# Exploring a minibinder's interface with UPF0146 protein DRN68_04760

The target is UPF0146 protein DRN68_04760 from Nitrososphaerota, possibly a single domain of it. All structures and binding changes here are computed predictions, not measurements.

Target sequence: MRRRESLSGLQNLNKPPKYFLEIAELIANLYPNAEKIVEIGVGSAPWTLLNLRKLLPKTILLAIDTDQDSIMRLRELGLNAEVDDITNPRIELYQESSLIYSIRPPMELINPMARVAEKVGADALILPLSEDSYLYEFKSPWSRVNHPSLLAFILRHG

Starting design: SIPAYIRRRALEAREKYGEDGFIIIVIAAFQVLDIVKEGEDELLGQVIQQAREKIEDEEFKRDAEEALREVYEEVKRRLAAQ

Modelled complex:
Amino acid sequence: MRRRESLSGLQNLNKPPKYFLEIAELIANLYPNAEKIVEIGVGSAPWTLLNLRKLLPKTILLAIDTDQDSIMRLRELGLNAEVDDITNPRIELYQESSLIYSIRPPMELINPMARVAEKVGADALILPLSEDSYLYEFKSPWSRVNHPSLLAFILRHG
Amino acid sequence: SIPAYIRRRALEAREKYGEDGFIIIVIAAFQVLDIVKEGEDELLGQVIQQAREKIEDEEFKRDAEEALREVYEEVKRRLAAQ
């Protein structure tokens, strides 16, 4: 049996700081007046949230991860962070969200994220791990975000 | 404990380089802990490079790399003793 939980944070080690800044800028441009934004699977390096904190100082930012140690580390950085598994969610954590997003998540989180976003009236945004995999998983109603350097898919609530 | 050790190293960086010193070092040092726990030690260079890319000051870049390599050796030693 192969563990893959640690790979979400470690997989982001090959991404330059500009990558996380561009994601934060994209989100801030799309949601300048958001009341609340949630990142799923934040892991140990919350650079997008730290950038968003500066860009959207009035927005409530919440980090969600299944790993309690990661959540404790995030809280020490002054971030709102809660332990939850979005495949079996405590739905109240996601209430009032404008956006729920994830950076390079495991594929099994895509559908749960979509379901939670729809339930609470939020949009969902995913920056996928692999171009080949995402073409199959992100068909309608997902839309590709028009961005010069980021590969991202958005699901808008109705 | 290892988290307390990491926090002490981040506080040392705060004393010299301010809050950016704390944030950069504490994040990178916990990434070092994570790569050691997962047996991904070859990623240490990437952890150090990401931290250095957040730093403009050349003295801080050198101090950060030295600190993170020291964190790596100490974390590795402590985990091997458990």

This 82-residue minibinder sits mainly on its second and third helices. From helix 2, I27 nestles among target A45, P46, W47 and L77, while F30 and D34 meet target R73. Helix 3 runs along target L13 and P17, and helix 1 supplies a salt bridge from R7 to target E76.

Each mutant is built on and compared with the current lead, initially this design. Replacements always refer to the binder.

## 1. F30Q+E40W

Binder F30 lies against target R73, and E40, in a loop, grazes target L10. Is F30Q+E40W expected to enhance or reduce affinity?

Result: It is expected to reduce it sharply. No reliable bound arrangement emerges, and neither replacement can be blamed individually.

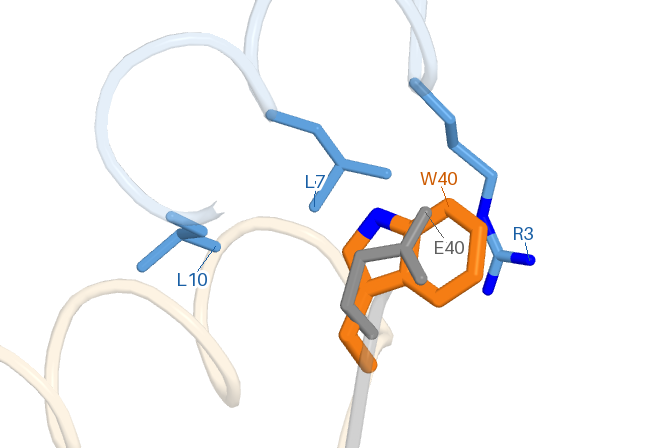
E40W near target R3, L7 and L10, with the old side chain gray, the new one orange and target residues blue. In every panel, a dashed line is a polar contact in that particular model; the discussion ignores those that don't recur across predictions.

## 2. E40L

Binder E40 makes only marginal contact with target L10. How does E40L change affinity?

Result: It probably lowers it. The leucine meets target L7, but binder I27 loses target A45. New hydrophobic contact at this loop apparently does not make up for removing the glutamate.

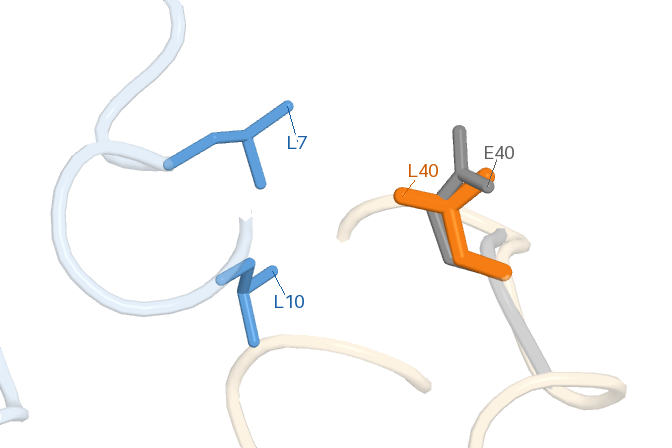
E40L with target L7 and L10.

## 3. F30H

Binder F30 rests its ring on target R73. Does F30H make the binder stick better?

Result: No, predicted binding stays roughly level, and the lead stands. Histidine also rests on R73, although binder D34 loses its salt bridge there. A smaller, more polar ring seems an adequate substitute.

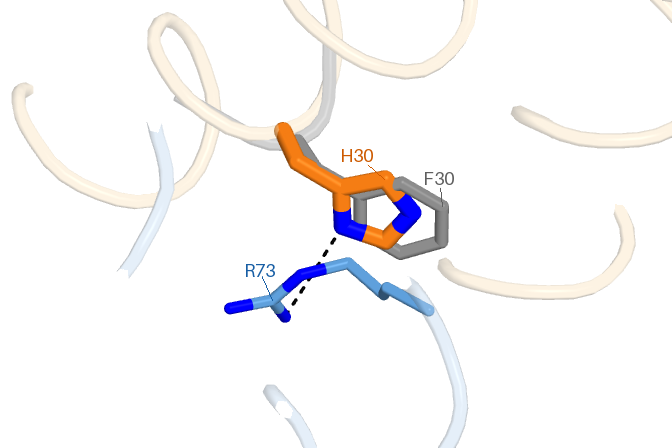
F30H beside target R73.

## 4. K54E

Binder K54, on helix 3, lies against target P17 and W47. Does K54E leave binding increased, decreased or unchanged?

Result: Decreased, by prediction. Glutamate touches the same residues, but its shorter, negatively charged side chain may suit their rings less well than lysine's long hydrocarbon stem.

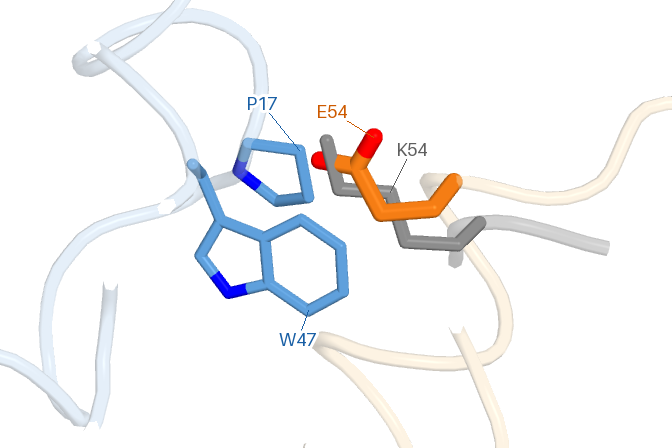
K54E with target P17 and W47.

## 5. I27F+E53P

Binder I27 fits among target A45, P46, W47 and L77, and binder E53 touches target P17. Is I27F+E53P a poorer binder than the current lead?

Result: Yes, it is predicted to be far poorer, with no dependable placement on the target. Phenylalanine could crowd the site and proline could disrupt helix 3, but their effects cannot be separated.

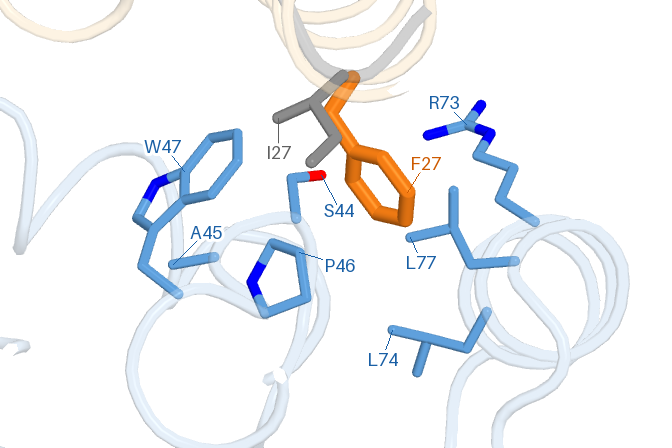
I27F amid target A45, P46, W47, R73 and L77.

## 6. V26A

Binder V26, on helix 2, just brushes target L77. Should V26A enhance or reduce affinity?

Result: It is expected to do neither, and valine stays. Alanine also brushes L77, while binder D34 loses its hydrogen bond to target S44. Valine's extra bulk probably contributes little.

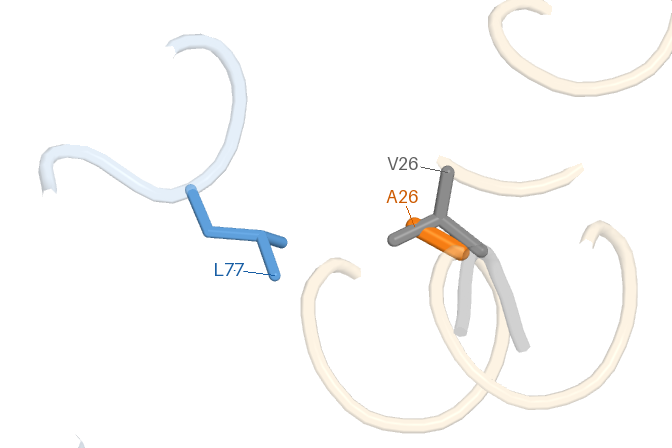
V26A beside target L77.

## 7. Q46M

Binder Q46, on helix 3, lightly touches target L13 and N14. What does Q46M do to affinity?

Result: It probably lowers it. Methionine presses more closely on both, but hydrogen bonds from binder D34 to target S44 and from binder Q50 to the target N12 backbone disappear. Those losses may outweigh the closer fit.

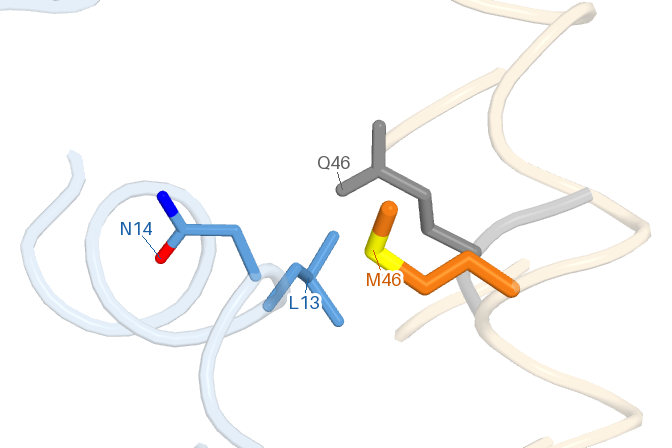
Q46M with target L13 and N14.

## 8. I27R

Binder I27 occupies the hydrophobic patch around target P46, W47 and L77. Does I27R help the binder stick?

Result: No, predicted binding is much worse, and the complex cannot be modelled with confidence. A long, charged side chain is probably costly to bury here.

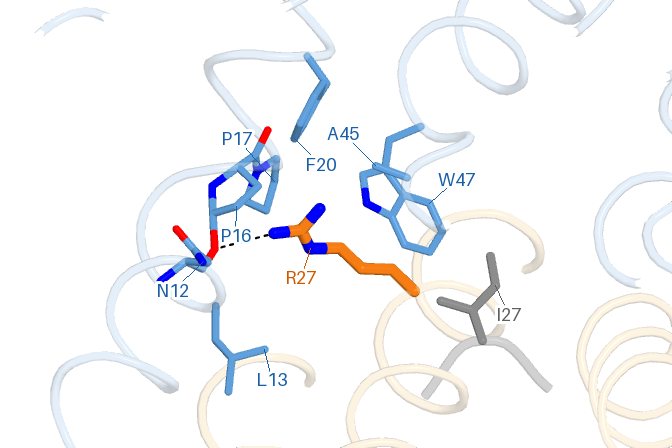
I27R with target residues including P17, F20, A45 and W47.

## 9. R7M

Binder R7 forms a salt bridge with target E76. Is binding increased, decreased or unchanged by R7M?

Result: Decreased, according to the prediction. Uncharged methionine only skims E76, which suggests that the charge pair is useful in this design.

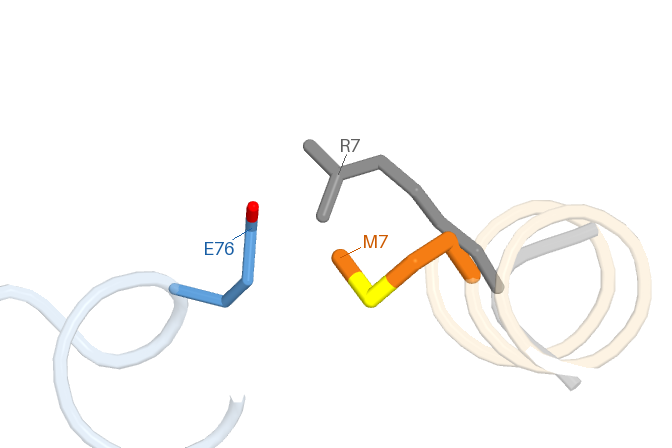
R7M near target E76.

## 10. F30N

Binder F30 leans on target R73. Does F30N bind more poorly than the current lead?

Result: No, it is predicted to bind better and becomes the current lead. Asparagine still touches R73, binder Q31 gains target L13 and a hydrogen bond to the target S44 backbone, and binder E40 settles against target L10. Some contacts go, including that of binder D34 with S44. A compact polar residue may let helix 2 seat more favorably.

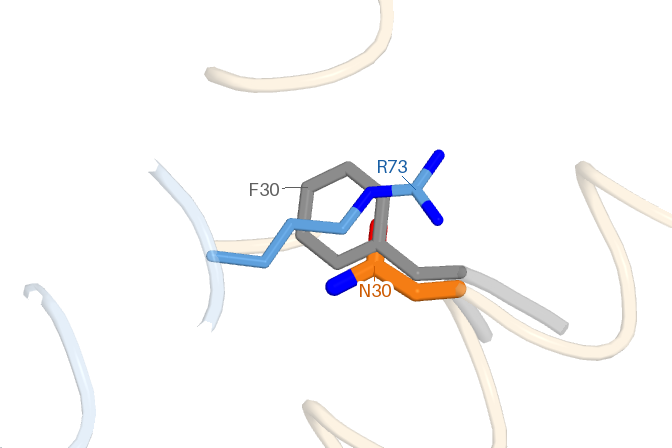
F30N beside target R73.

## 11. Q50W

Binder Q50 rests on target L13 and hydrogen-bonds to the backbone of L13 and K15. Would Q50W be affinity-enhancing or affinity-reducing?

Result: It is expected to be strongly reducing, with no trustworthy bound structure. Bulky tryptophan probably cannot reproduce the way glutamine's amide grips this target loop.

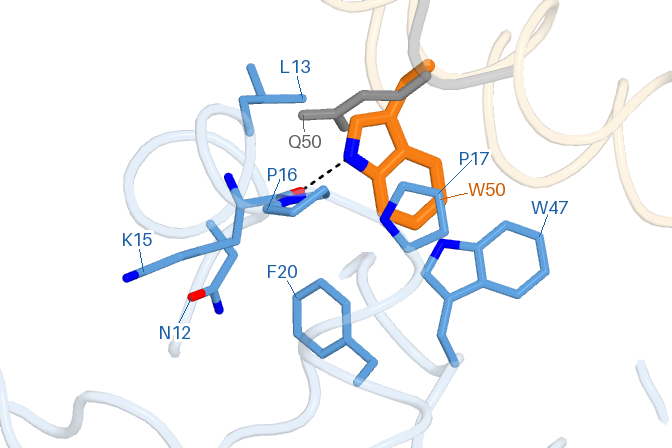
Q50W near target N12, L13, K15, P17 and W47.

## 12. E40D

Binder E40 now lies against target L10. How does E40D affect affinity?

Result: It probably lowers it greatly. Aspartate forms a salt bridge with target R4 instead, while binder E38 loses L10 and binder Q31 loses target L13 and S44. The shorter side chain may shift the fit, so keeping the charge is not enough.

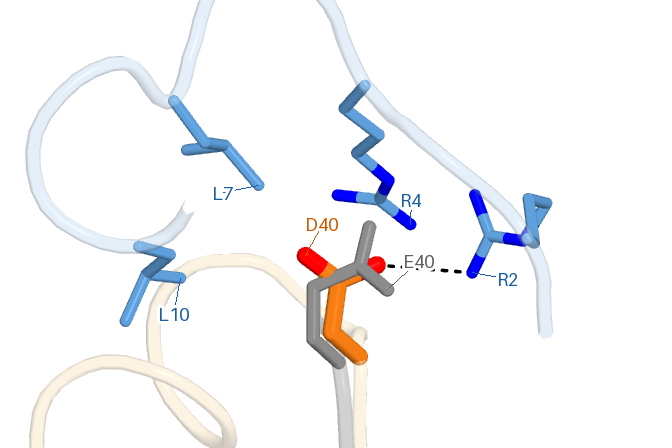
E40D with target R2, R4, L7 and L10.

## 13. N30L

Binder N30 sits against target R73. Does N30L make the binder hold on better?

Result: No, predicted binding is far worse, and its position on the target becomes uncertain. Leucine offers the arginine neither a polar group nor a flat ring, which may explain why it fails where asparagine, histidine and phenylalanine serve.

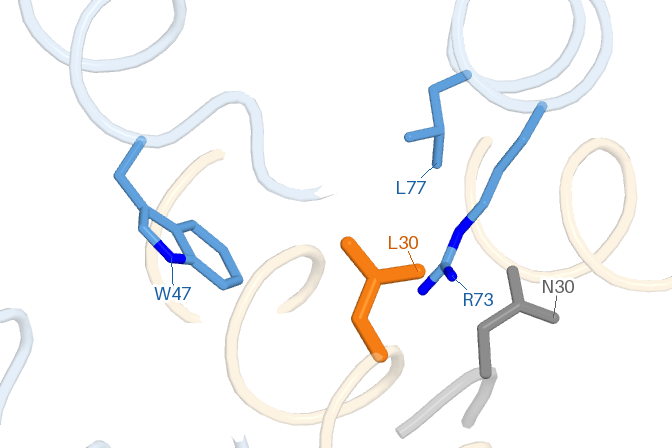
N30L with target W47, R73 and L77.

## 14. I35V

Binder I35, on helix 2, grazes target L10 and L13. Does binding rise, fall or hold steady with I35V?

Result: It is predicted to hold steady, and isoleucine stays. Valine nestles against L10, and contacts gained and lost elsewhere apparently balance out.

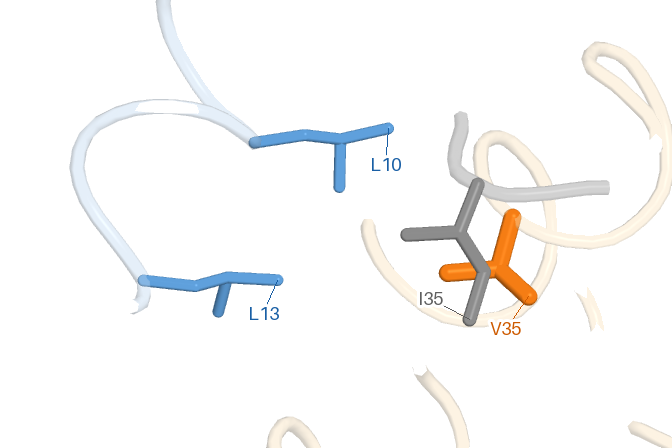
I35V with target L10 and L13.

## 15. D34K

Binder D34 forms a salt bridge with target R73. Is D34K a weaker binder than the current lead?

Result: Yes, far weaker by prediction, with no convincing bound arrangement. Reversing the charge likely turns attraction into repulsion, especially with binder K37 already close to R73.

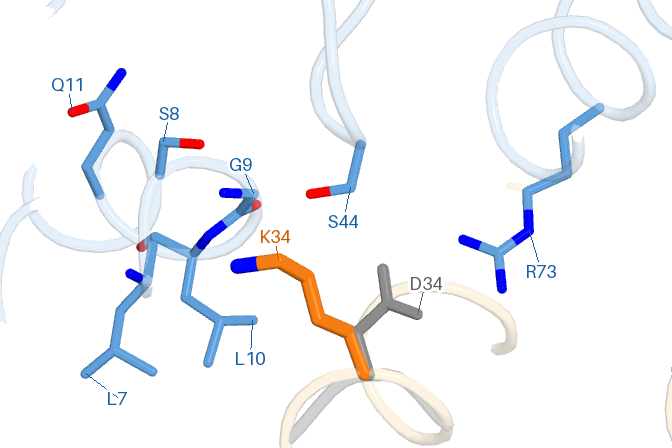
D34K laid onto the earlier design's pose, with target residues including L10, S44 and R73.

## 16. K54Y

Binder K54 stretches across target P17 and W47. Is K54Y expected to strengthen or weaken binding?

Result: It is expected to strengthen it, and this mutant becomes the current lead. Tyrosine keeps both contacts, while binder L43 regains target L13 and binder Q50 regains its hydrogen bond to the target N12 backbone. An aromatic face plausibly complements the proline and tryptophan rings.

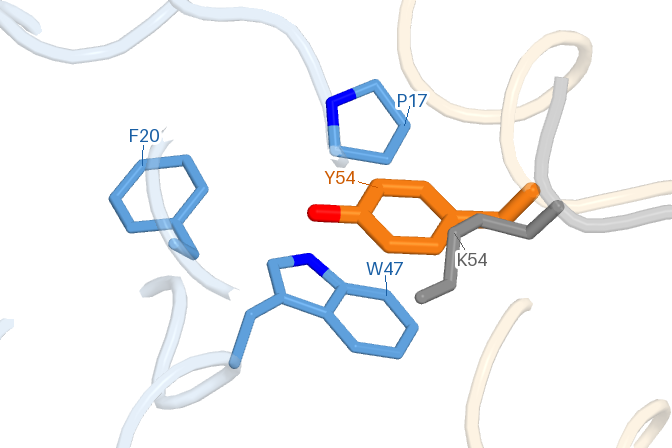
K54Y with target P17, F20 and W47.

## 17. E53R+Y54L

Binder E53 touches target P17, and binder Y54 touches both P17 and W47. How does E53R+Y54L change affinity?

Result: It probably lowers it steeply. Both new residues keep those partners, though binder N30 loses a hydrogen bond to target R73 and binder F22 leaves target E76. The local contacts do not explain the drop, and either the charge reversal or the missing ring could contribute.

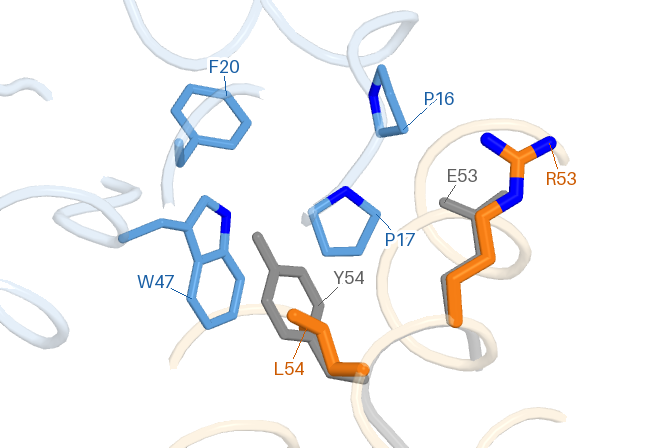
E53R+Y54L with target P16, P17, F20 and W47.

## 18. E38W+Y54F

Binder E38, on helix 2, now hardly reaches target L10, while binder Y54 covers target P17 and W47. Does E38W+Y54F make the binder stick better?

Result: Yes, predicted binding improves, and both replacements enter the current lead. Tryptophan spreads over target S6, L7 and L10, and phenylalanine keeps P17 and W47. The broader hydrophobic coverage may help, but neither replacement is tested alone.

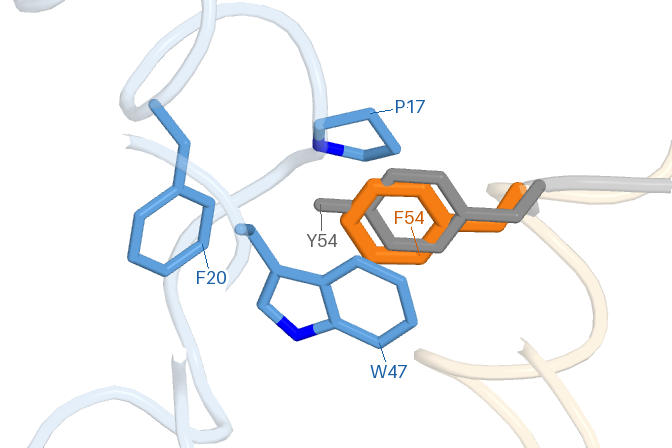
Y54F with target P17, F20 and W47.

## 19. N30D

Binder N30 touches target R73 and hydrogen-bonds to it. Does N30D leave binding increased, decreased or unchanged?

Result: Decreased, by prediction, so asparagine stays. Aspartate touches target S44 and forms a salt bridge with R73, but binder D34 loses its own. The two acids may compete for the same arginine.

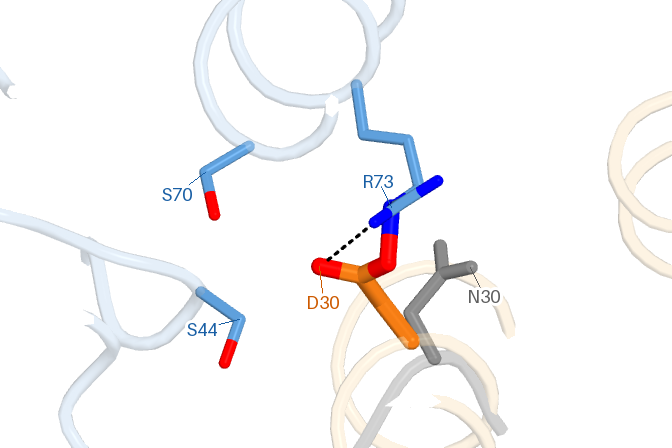
N30D with target S44, S70 and R73.

## The final design

The best design is mutant 18, which carries F30N+E38W+K54F relative to the start. It is predicted to bind far better than the starting design, with a confidently modelled interface.

Final sequence: SIPAYIRRRALEAREKYGEDGFIIIVIAANQVLDIVKWGEDELLGQVIQQAREFIEDEEFKRDAEEALREVYEEVKRRLAAQ

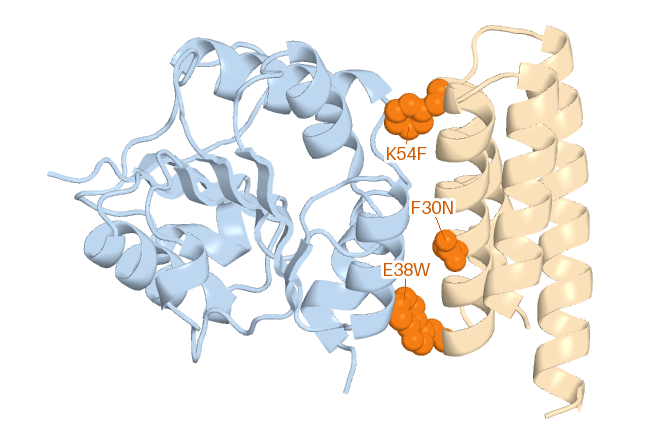
The final complex, with the target pale blue, the binder pale orange and side chains that differ from the start as orange spheres.

## What does this target want from a binder?

The predictions favor hydrophobic coverage of neighboring target patches. Binder I27 fits against target P46, W47 and L77, and an aromatic residue at binder position 54 suits target P17 and W47. Binder W38 covers target S6, L7 and L10, though its individual contribution is unknown. Isoleucine or valine serves at binder position 35, and binder L43 and V47 meet target L13.

They also favor precisely placed polar groups. Target R73 is best served by neutral asparagine at binder position 30 alongside acidic D34. Binder Q31 and Q50 hydrogen-bond to the target backbone at S44 and at N12 and K15, respectively. Binder R7, E40 and Q46 are worth keeping, as their tested replacements fare worse.

The predictions argue against arginine at binder position 27, leucine or aspartate at 30, lysine at 34, tryptophan at 50 and glutamate at 54. A new salt bridge or closer hydrophobic contact is no guarantee of better predicted binding, particularly when it displaces interactions nearby.